# Nanobody replacements against a GyrI-like protein

Target, a GyrI-like domain-containing protein from Eubacteriales (possibly one domain of it): MEGDHHIPNFWRETPQETYDKILSLANAEPKGLLGVCANFSGHEFDYFIAASTTKQDLLDLEKLEVPATTWVIFEQEGTIPDLIGGFWSEWLPSSGYRRANENYPDIEVYPDEDFLKDNSKYELWFPVEKE

Starting binder, a 119-residue nanobody: QVQLVESGGGLVQAGGSLRLSCAASGSFPYINVMGWYRQAPGKQRELVAAISVYGRIKYADSVKGRFTISRDNAKNTVYLQMNSLKPGDTAVYYCNLRSRGGGETDDYWGQGTQVTVSS

Computed backbone of the complex, before any changes:
């Protein structure tokens, strides 16, 4: 859970122009729309609606560079808080990995960005490093 | 608050045509999918056709080639042209709008309109 942000409403209230800009830039992996939790400071972070791009003209959108790392990927089974709990409490403690440092974001990946498929799945990507 | 106003159902002879429409009003996210589901007595509700704001389309196999879905984004209105109707198409047809708030999915439904295809 992020600090004072209400993330689902942030998605619902984002205007057409912003979505159109983001999707026009999408050309790289991971595919789709992204929810990026970044710039961690204590219990706070920034949340971005984003897409992966190699384009240079970002249409006045903010750039977030993500360093290479190893990702553990959780597919939708339950809510986003359930998946976050599964990573921190269940997978990570016995894995031989630690979460990468605060310079690496957590990423929600929505590969079916207009979610036309009957069962639109999403993924949570957590950055990890071997202990 | 989202409202879906359907029209165009009715009684038609086999081989005939009907055109359904559904206008969405209220406050809902830009990225959404509108479409039509149907439910015949004693059966589960099934997808008929869906269309995204970007014009991507999905049809149930049973209606491909006979039904055409289209969308006017400026009016937030979805249309279903139903040709070559068969008695098996008899059902209540429901308009649906599906939107997403991140990991949360919201579904809105119309009241349904009866389509009856007689022999």
């Amino acid at each position: 859970m992020e600090g004072d942000h209400h993330i689902p409403n942030f998605w619902r209230e984002t205007p057409q122009e912003t979505y159109d800009k983001i999707l026009s830039l999408a050309n790289a992996e991971p595919k789709g729309l992204l929810g990026v939790c970044a710039n961690f400071s204590g219990h706070e972070f920034d949340y971005f609606i984003a897409a992966s791009t190699t384009k240079q003209d970002l249409l006045d959108l903010e750039k977030l560079e993500v360093p290479a790392t190893t990702w553990v990927i959780f597919e939708q089974e339950g809510t986003i808080p359930d998946l976050i709990g599964g990573f921190w409490s269940e997978w990570l403690p016995s894995s031989g990995y630690r979460r990468a440092n605060e310079n690496y974001p957590d990423i929600e990946v929505y590969p079916d960005e207009d979610f036309l498929k009957d069962n639109s799945k999403y993924e949570l990507w957590f950055p990890v490093e071997k202990e | 608050q989202v409202q879906l106003v359907e029209s165009g159902g009715g009684l038609v002879q086999a081989g005939g045509s009907l055109r359904l429409s559904c206008a969405a009003s209220g406050s809902f996210p830009y990225i959404n999918v509108m479409g039509w589901y149907r439910q015949a007595p004693g059966k589960q509700r099934e997808l008929v056709a869906a269309i995204s704001v970007y014009g991507r389309i999905k049809y149930a196999d049973s209606v491909k080639g006979r039904f055409t879905i289209s969308r006017d984004n400026a009016k937030n209105t979805v249309y279903l042209q139903m040709n070559s109707l068969k008695p098996g198409d008899t059902a209540v047809y429901y308009c649906n709008l599906r939107s997403r708030g991140g990991g949360e999915t919201d579904d809105y439904w119309g009241q349904g309109t009866q389509v009856t295809v007689s022999s």

The target site ran from a helical face bearing Pro8, Arg12, Tyr19 and Asp20, past strand residue Tyr110, to an acidic loop (Asp112, Glu113, Asp114) followed by hydrophobic Phe115 and Leu116. Numbering is sequential along each chain, not by an antibody scheme. All structures were predicted, and every effect came from comparing modelled interfaces, with nothing measured.

## 1. N32Y, S99V, R100Y

With N32Y in CDR1 and S99V and R100Y in CDR3, the variant underperformed heavily in silico. Binder Arg100 had rested against target Tyr110 and Phe115, while the other two positions contributed little contact. No reliable pose emerged, so the cause was unclear. The starting sequence remained the working design.

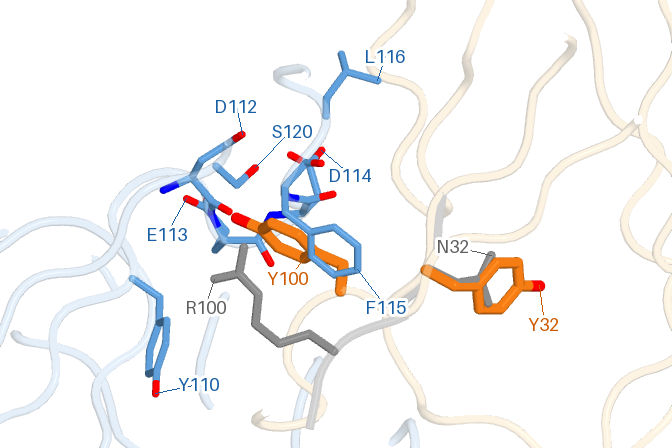
R100Y and N32Y, overlaid on the earlier pose near target Tyr110 and Phe115, with old side chains gray, new ones orange and target residues blue. Only one of the repeated predictions is pictured each time, with dashes for its possible hydrogen bonds; some don't hold up in repeat predictions, and the text doesn't count them.

## 2. Y54S, D106N

The predicted effect of Y54S in CDR2 with D106N in CDR3 was negative. Binder Tyr54 had lain against target Leu23 and Asp114, whereas the small serine only grazed Asp112. Neutral Asn106 gave up the salt bridge to target Arg12. Either loss could have mattered, and neither replacement was kept.

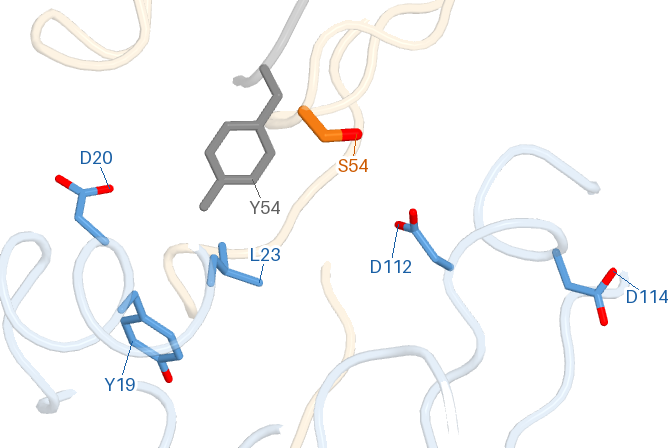
Y54S with target Leu23, Asp112 and Asp114.

## 3. R56E, R100I

R56E in CDR2 and R100I in CDR3 together outperformed the start in silico. Binder Glu56 traded arginine's salt bridges with target Asp112 and Asp114 for hydrogen bonds to the backbone of Asp114 and Phe115, despite the nearby like charge. Ile100 retained target Tyr110 and Phe115 and added Ser120 and Tyr122, suggesting that a branched hydrocarbon suited this aromatic patch. Both entered the working design, their separate contributions unknown.

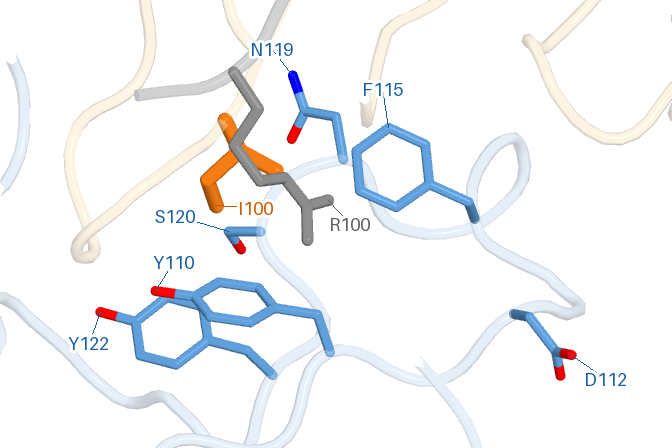
R100I among target Tyr110, Phe115, Ser120 and Tyr122.

## 4. E56S, I100R

E56S and I100R had a strongly negative predicted effect. Binder Ser56 touched only target Leu116, losing glutamate's backbone hydrogen bonds. The restored Arg100 bonded to the backbone of target Ser120 but no longer met Tyr122. Both features gained in step 3 had thus gone, a plausible reason for the drop, and the pair was discarded.

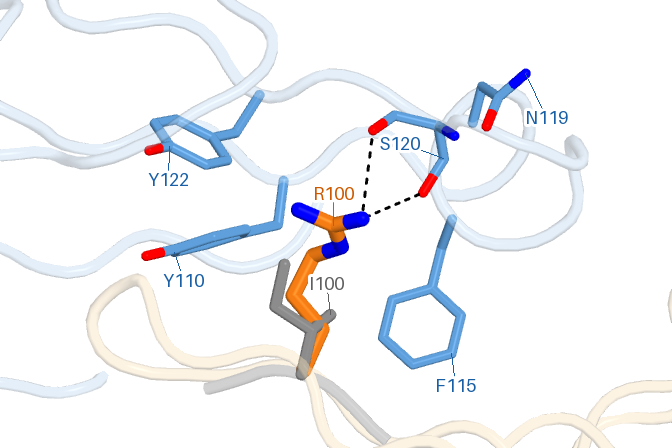
I100R with target Tyr110, Phe115, Ser120 and Tyr122.

## 5. I31L, G102E

For I31L in CDR1 and G102E in CDR3, the predicted effect was neutral. Binder Leu31 kept target Tyr110 but exchanged Leu33 and Phe115 for Trp11. Glu102 reached target Ile80 and Pro81, while glycine's backbone hydrogen bond to Tyr110 disappeared. Gains and losses may have cancelled, and the working design stayed unchanged.

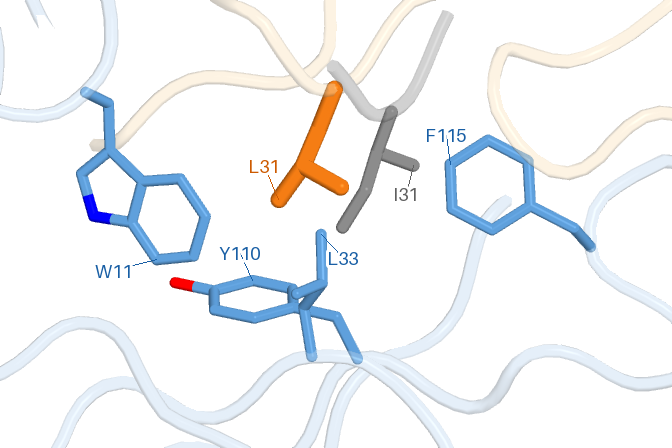
I31L beside target Trp11, Leu33, Tyr110 and Phe115.

## 6. E56R, I100T

The variant carrying E56R and I100T underperformed by a wide margin in silico and was dropped. It lacked a trustworthy pose, so new contacts could not be read. Arginine had been tolerated at binder position 56 at the start, which cast some suspicion on the smaller, more polar Thr100 facing the target's aromatic patch.

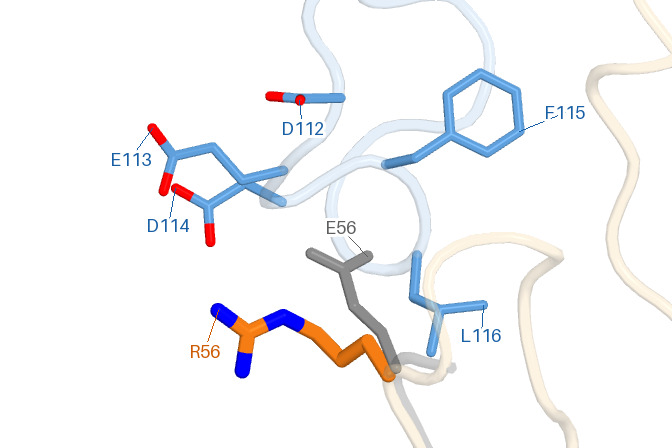
E56R, overlaid on the earlier pose, by target Asp112, Glu113, Asp114 and Phe115.

## 7. E56R, I100T, G103R

The same pair plus G103R in CDR3 also fell far below the working design in silico. This time a pose formed, with binder Arg103 against target Ile7, Pro8 and Ile80 and salt-bridged to Glu108. However, the backbone bonds from binder positions 102 and 103 to target Tyr110 were gone, and Thr100 only brushed the surface. Arg56's bond to the target Asp112 backbone and the new salt bridge apparently could not compensate. Nothing was retained.

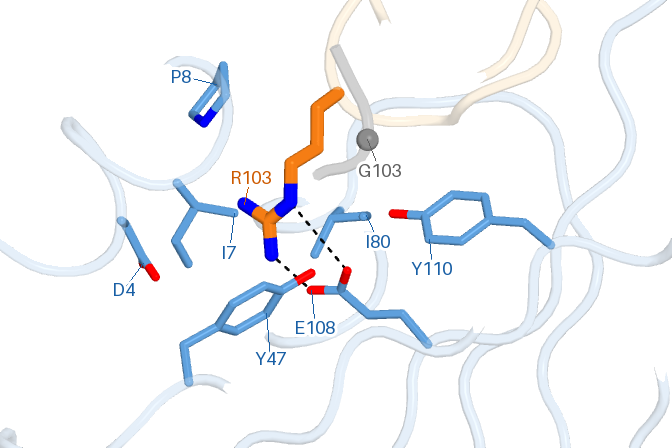
G103R near target Ile7, Pro8, Ile80 and Glu108.

## 8. P29F, K58S

The predicted effect of P29F in CDR1 and K58S in CDR2 was positive. Binder Phe29 kept proline's contacts with target Trp11 and Arg12 and extended to Pro8, while neighbouring binder Tyr30 regained a hydrogen bond to target Asp20. Position 58 only skimmed target Leu116 before and after. The larger ring against the helix seemed the likelier contributor, though it was not tested alone. Both joined the working design.

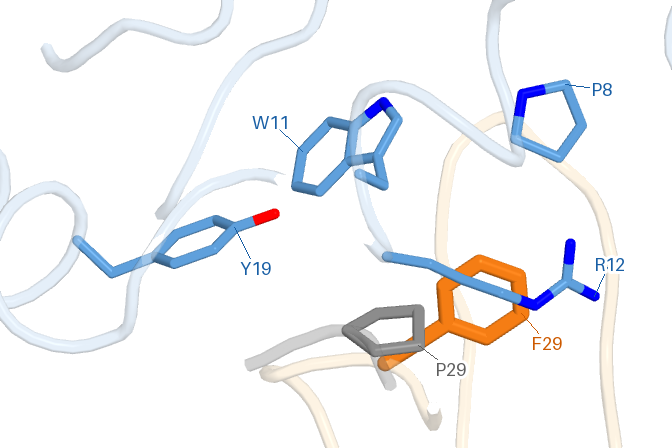
P29F with target Pro8, Trp11 and Arg12.

## 9. I57K, G103I

I57K in CDR2 combined with G103I underperformed severely in silico, giving no dependable pose. Binder Ile57 had been marginal at target Leu116, but Gly103 had bonded through its backbone to target Tyr110. As in step 7, a side chain there may have disturbed that close approach. Both were set aside.

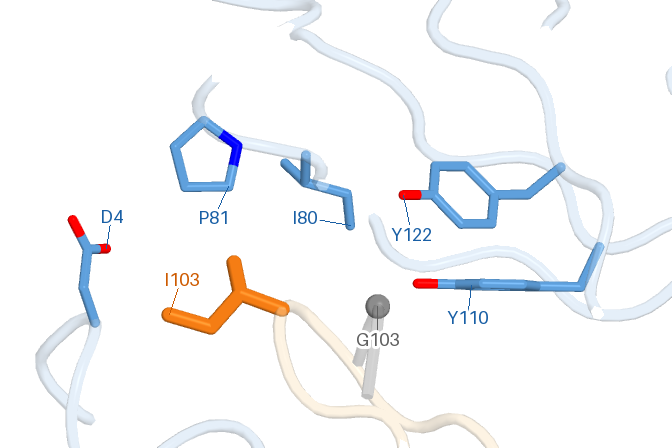
G103I near target Ile80, Pro81, Tyr110 and Tyr122.

## 10. Y54F, T105L

Y54F and the CDR3 replacement T105L gave a negative predicted effect and were not adopted. Binder Phe54 still met target Asp112 and added Leu23, and Leu105 sat against target Ser120 as threonine had. Each replacement removed a hydroxyl, but the contacts did not explain the decline.

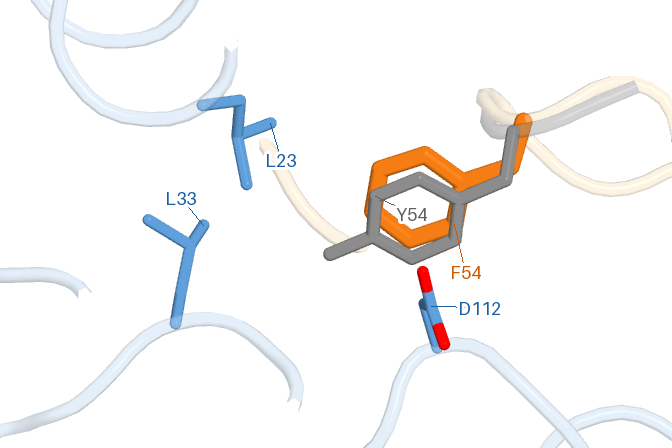
Y54F with target Leu23, Leu33 and Asp112.

## 11. Y30G, G101N

With Y30G in CDR1 and G101N in CDR3, the predicted effect was sharply negative. Binder Tyr30 had covered target Gln16, Tyr19, Leu23 and Leu33 and bonded to Asp20, nearly all of which glycine forfeited. Asn101 settled against target Pro8, Trp11 and Arg12, exactly the contacts that binder Phe29 lost, suggesting competition for that surface. The working design stood.

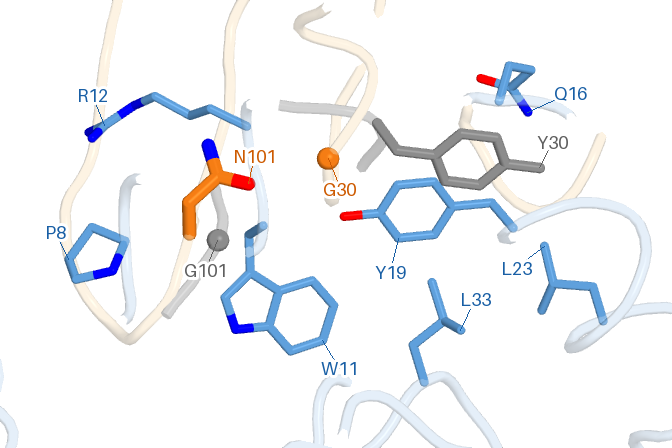
Y30G and G101N with target Pro8, Trp11, Arg12, Gln16 and Tyr19.

## 12. Y30F, Y54F

Y30F with Y54F underperformed in silico and was not kept. Both binder rings preserved their packing, but Phe30 could not hydrogen-bond to target Asp20. That offered one explanation, although Y54F had also been part of the decline in step 10, so either missing hydroxyl might have been responsible.

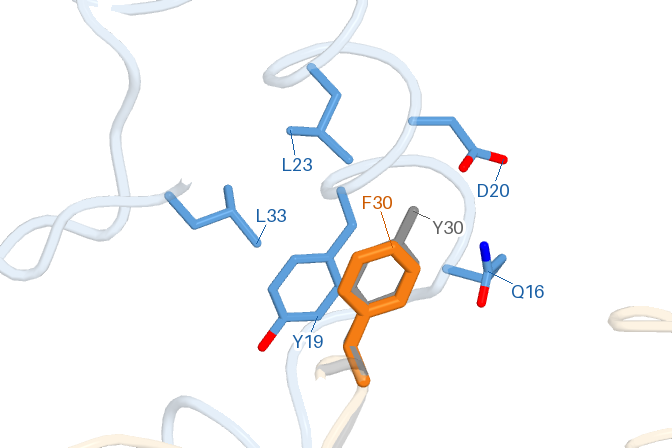
Y30F beside target Gln16, Tyr19, Asp20, Leu23 and Leu33.

## 13. N32R, S52R

N32R in CDR1 and S52R in CDR2 produced a large negative predicted effect. Where the old residues had scarcely reached target Phe115, both arginines packed against it and formed salt bridges with Asp112. Yet the pose shifted, and binder Ile31 lost target Leu33, Tyr110 and Phe115. Charge pairing seemed to have come at the expense of hydrophobic packing, and the pair was rejected.

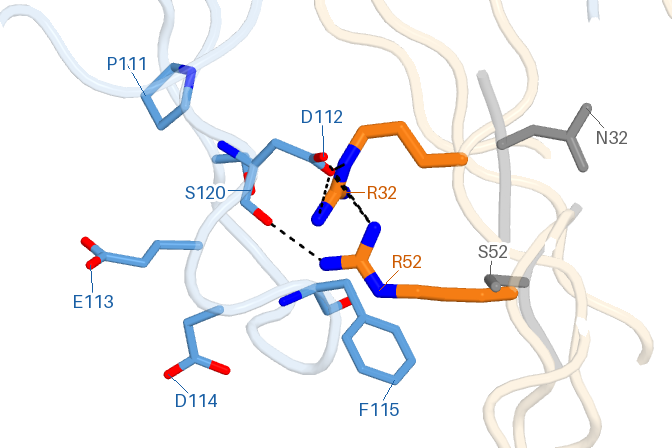
N32R and S52R near target Asp112 and Phe115, with the old binder overlaid on the new pose.

## 14. F29L, Y30A, G102R

F29L, Y30A and G102R greatly underperformed in silico, and no credible pose was found. They removed both binder rings from the target's helical face and put a long side chain on a glycine that had bonded to target Tyr110. Any of these could have contributed, and none was carried forward.

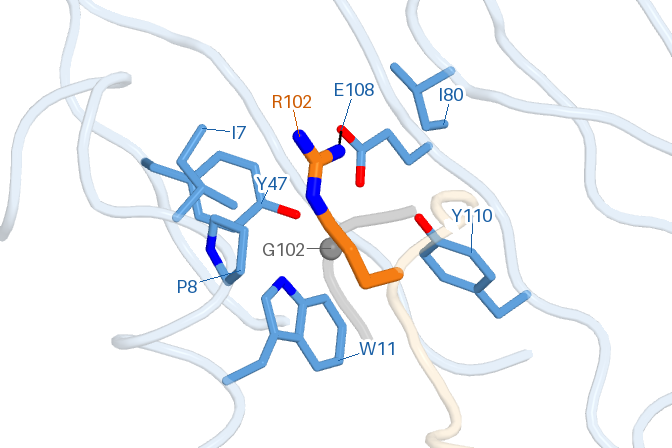
G102R near target Pro8, Trp11, Glu108 and Tyr110.

## 15. S27F, S52D, R98H

S27F in CDR1, S52D in CDR2 and R98H in CDR3 outperformed the working design in silico. Binder Phe27 lay against target Arg12 and Glu13, where serine had made only glancing contact with Arg12. Asp52, although near the like charge of target Asp114, packed against Phe115 and Leu116 and bonded to the Phe115 backbone, apparently taking over from binder Glu56.

Binder His98 kept contact with target Asn119 and added Phe115, while binder Tyr54 gained a bond to the target Pro111 backbone. All three replacements were adopted, with no way to divide the credit.

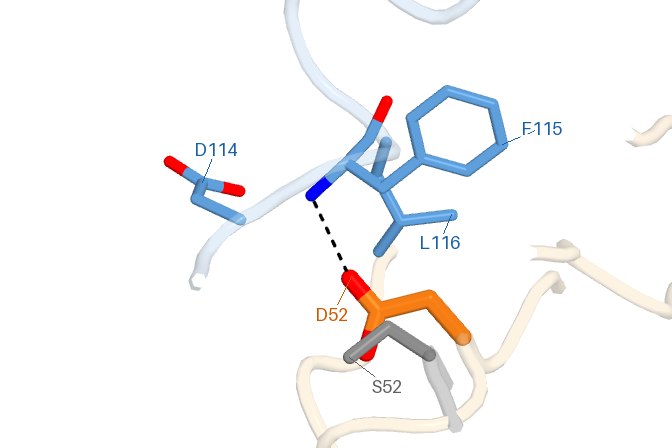
S52D with target Asp114, Phe115 and Leu116.

## 16. Y30S, N32S, E56I

The predicted effect of Y30S, N32S and E56I was strongly negative, with no reliable pose. Binder Asn32 had hardly engaged the target, and Glu56 by now touched only target Asp114. Losing Tyr30's broad contact was therefore a plausible cause, consistent with steps 11 and 14. The replacements were discarded.

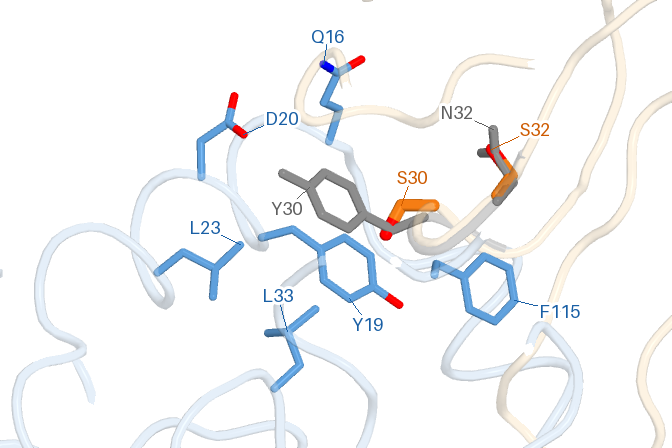
Y30S and N32S, overlaid on the earlier pose, with target Tyr19, Asp20, Leu23 and Phe115.

## What the predictions favored

The best design came from step 15 and carried S27F, P29F, S52D, R56E, K58S, R98H and R100I. It far outperformed the start in silico, although its predicted interface was only moderately confident.

Final sequence: QVQLVESGGGLVQAGGSLRLSCAASGFFFYINVMGWYRQAPGKQRELVAAIDVYGEISYADSVKGRFTISRDNAKNTVYLQMNSLKPGDTAVYYCNLHSIGGGETDDYWGQGTQVTVSS

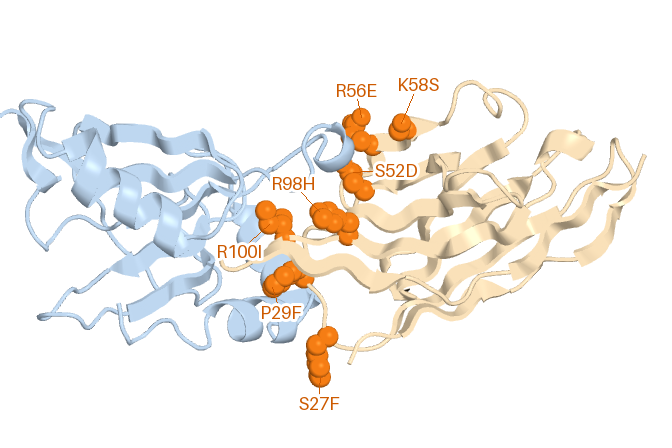
The final complex, with the target pale blue, the binder pale orange and side chains that differ from the start as orange spheres.

On the target's helical face, the predictions favored aromatic binder residues: Phe27 and Phe29 around Arg12, and Tyr30 across Gln16, Tyr19 and Leu23, its hydroxyl available to Asp20. Binder Glu104 and Asp106 supplied acidic partners for target Arg12.

Around target Tyr110 and Phe115, they favored hydrophobic packing from binder Ile31, Val33 and Ile100, with His98 alongside and Gly102 and Gly103 offering backbone hydrogen bonds. At the target's acidic loop, the preferred designs used binder Tyr54, Asp52 and Glu56, with backbone bonding and packing seemingly counting for more than opposite charge.

Since replacements always came in groups, each preference remained an inference. The predictions argued against shrinking binder Tyr30, stripping the hydroxyl from Tyr54, exchanging Ile100 for a polar residue, enlarging Gly103, or adding arginines merely because the target loop was acidic.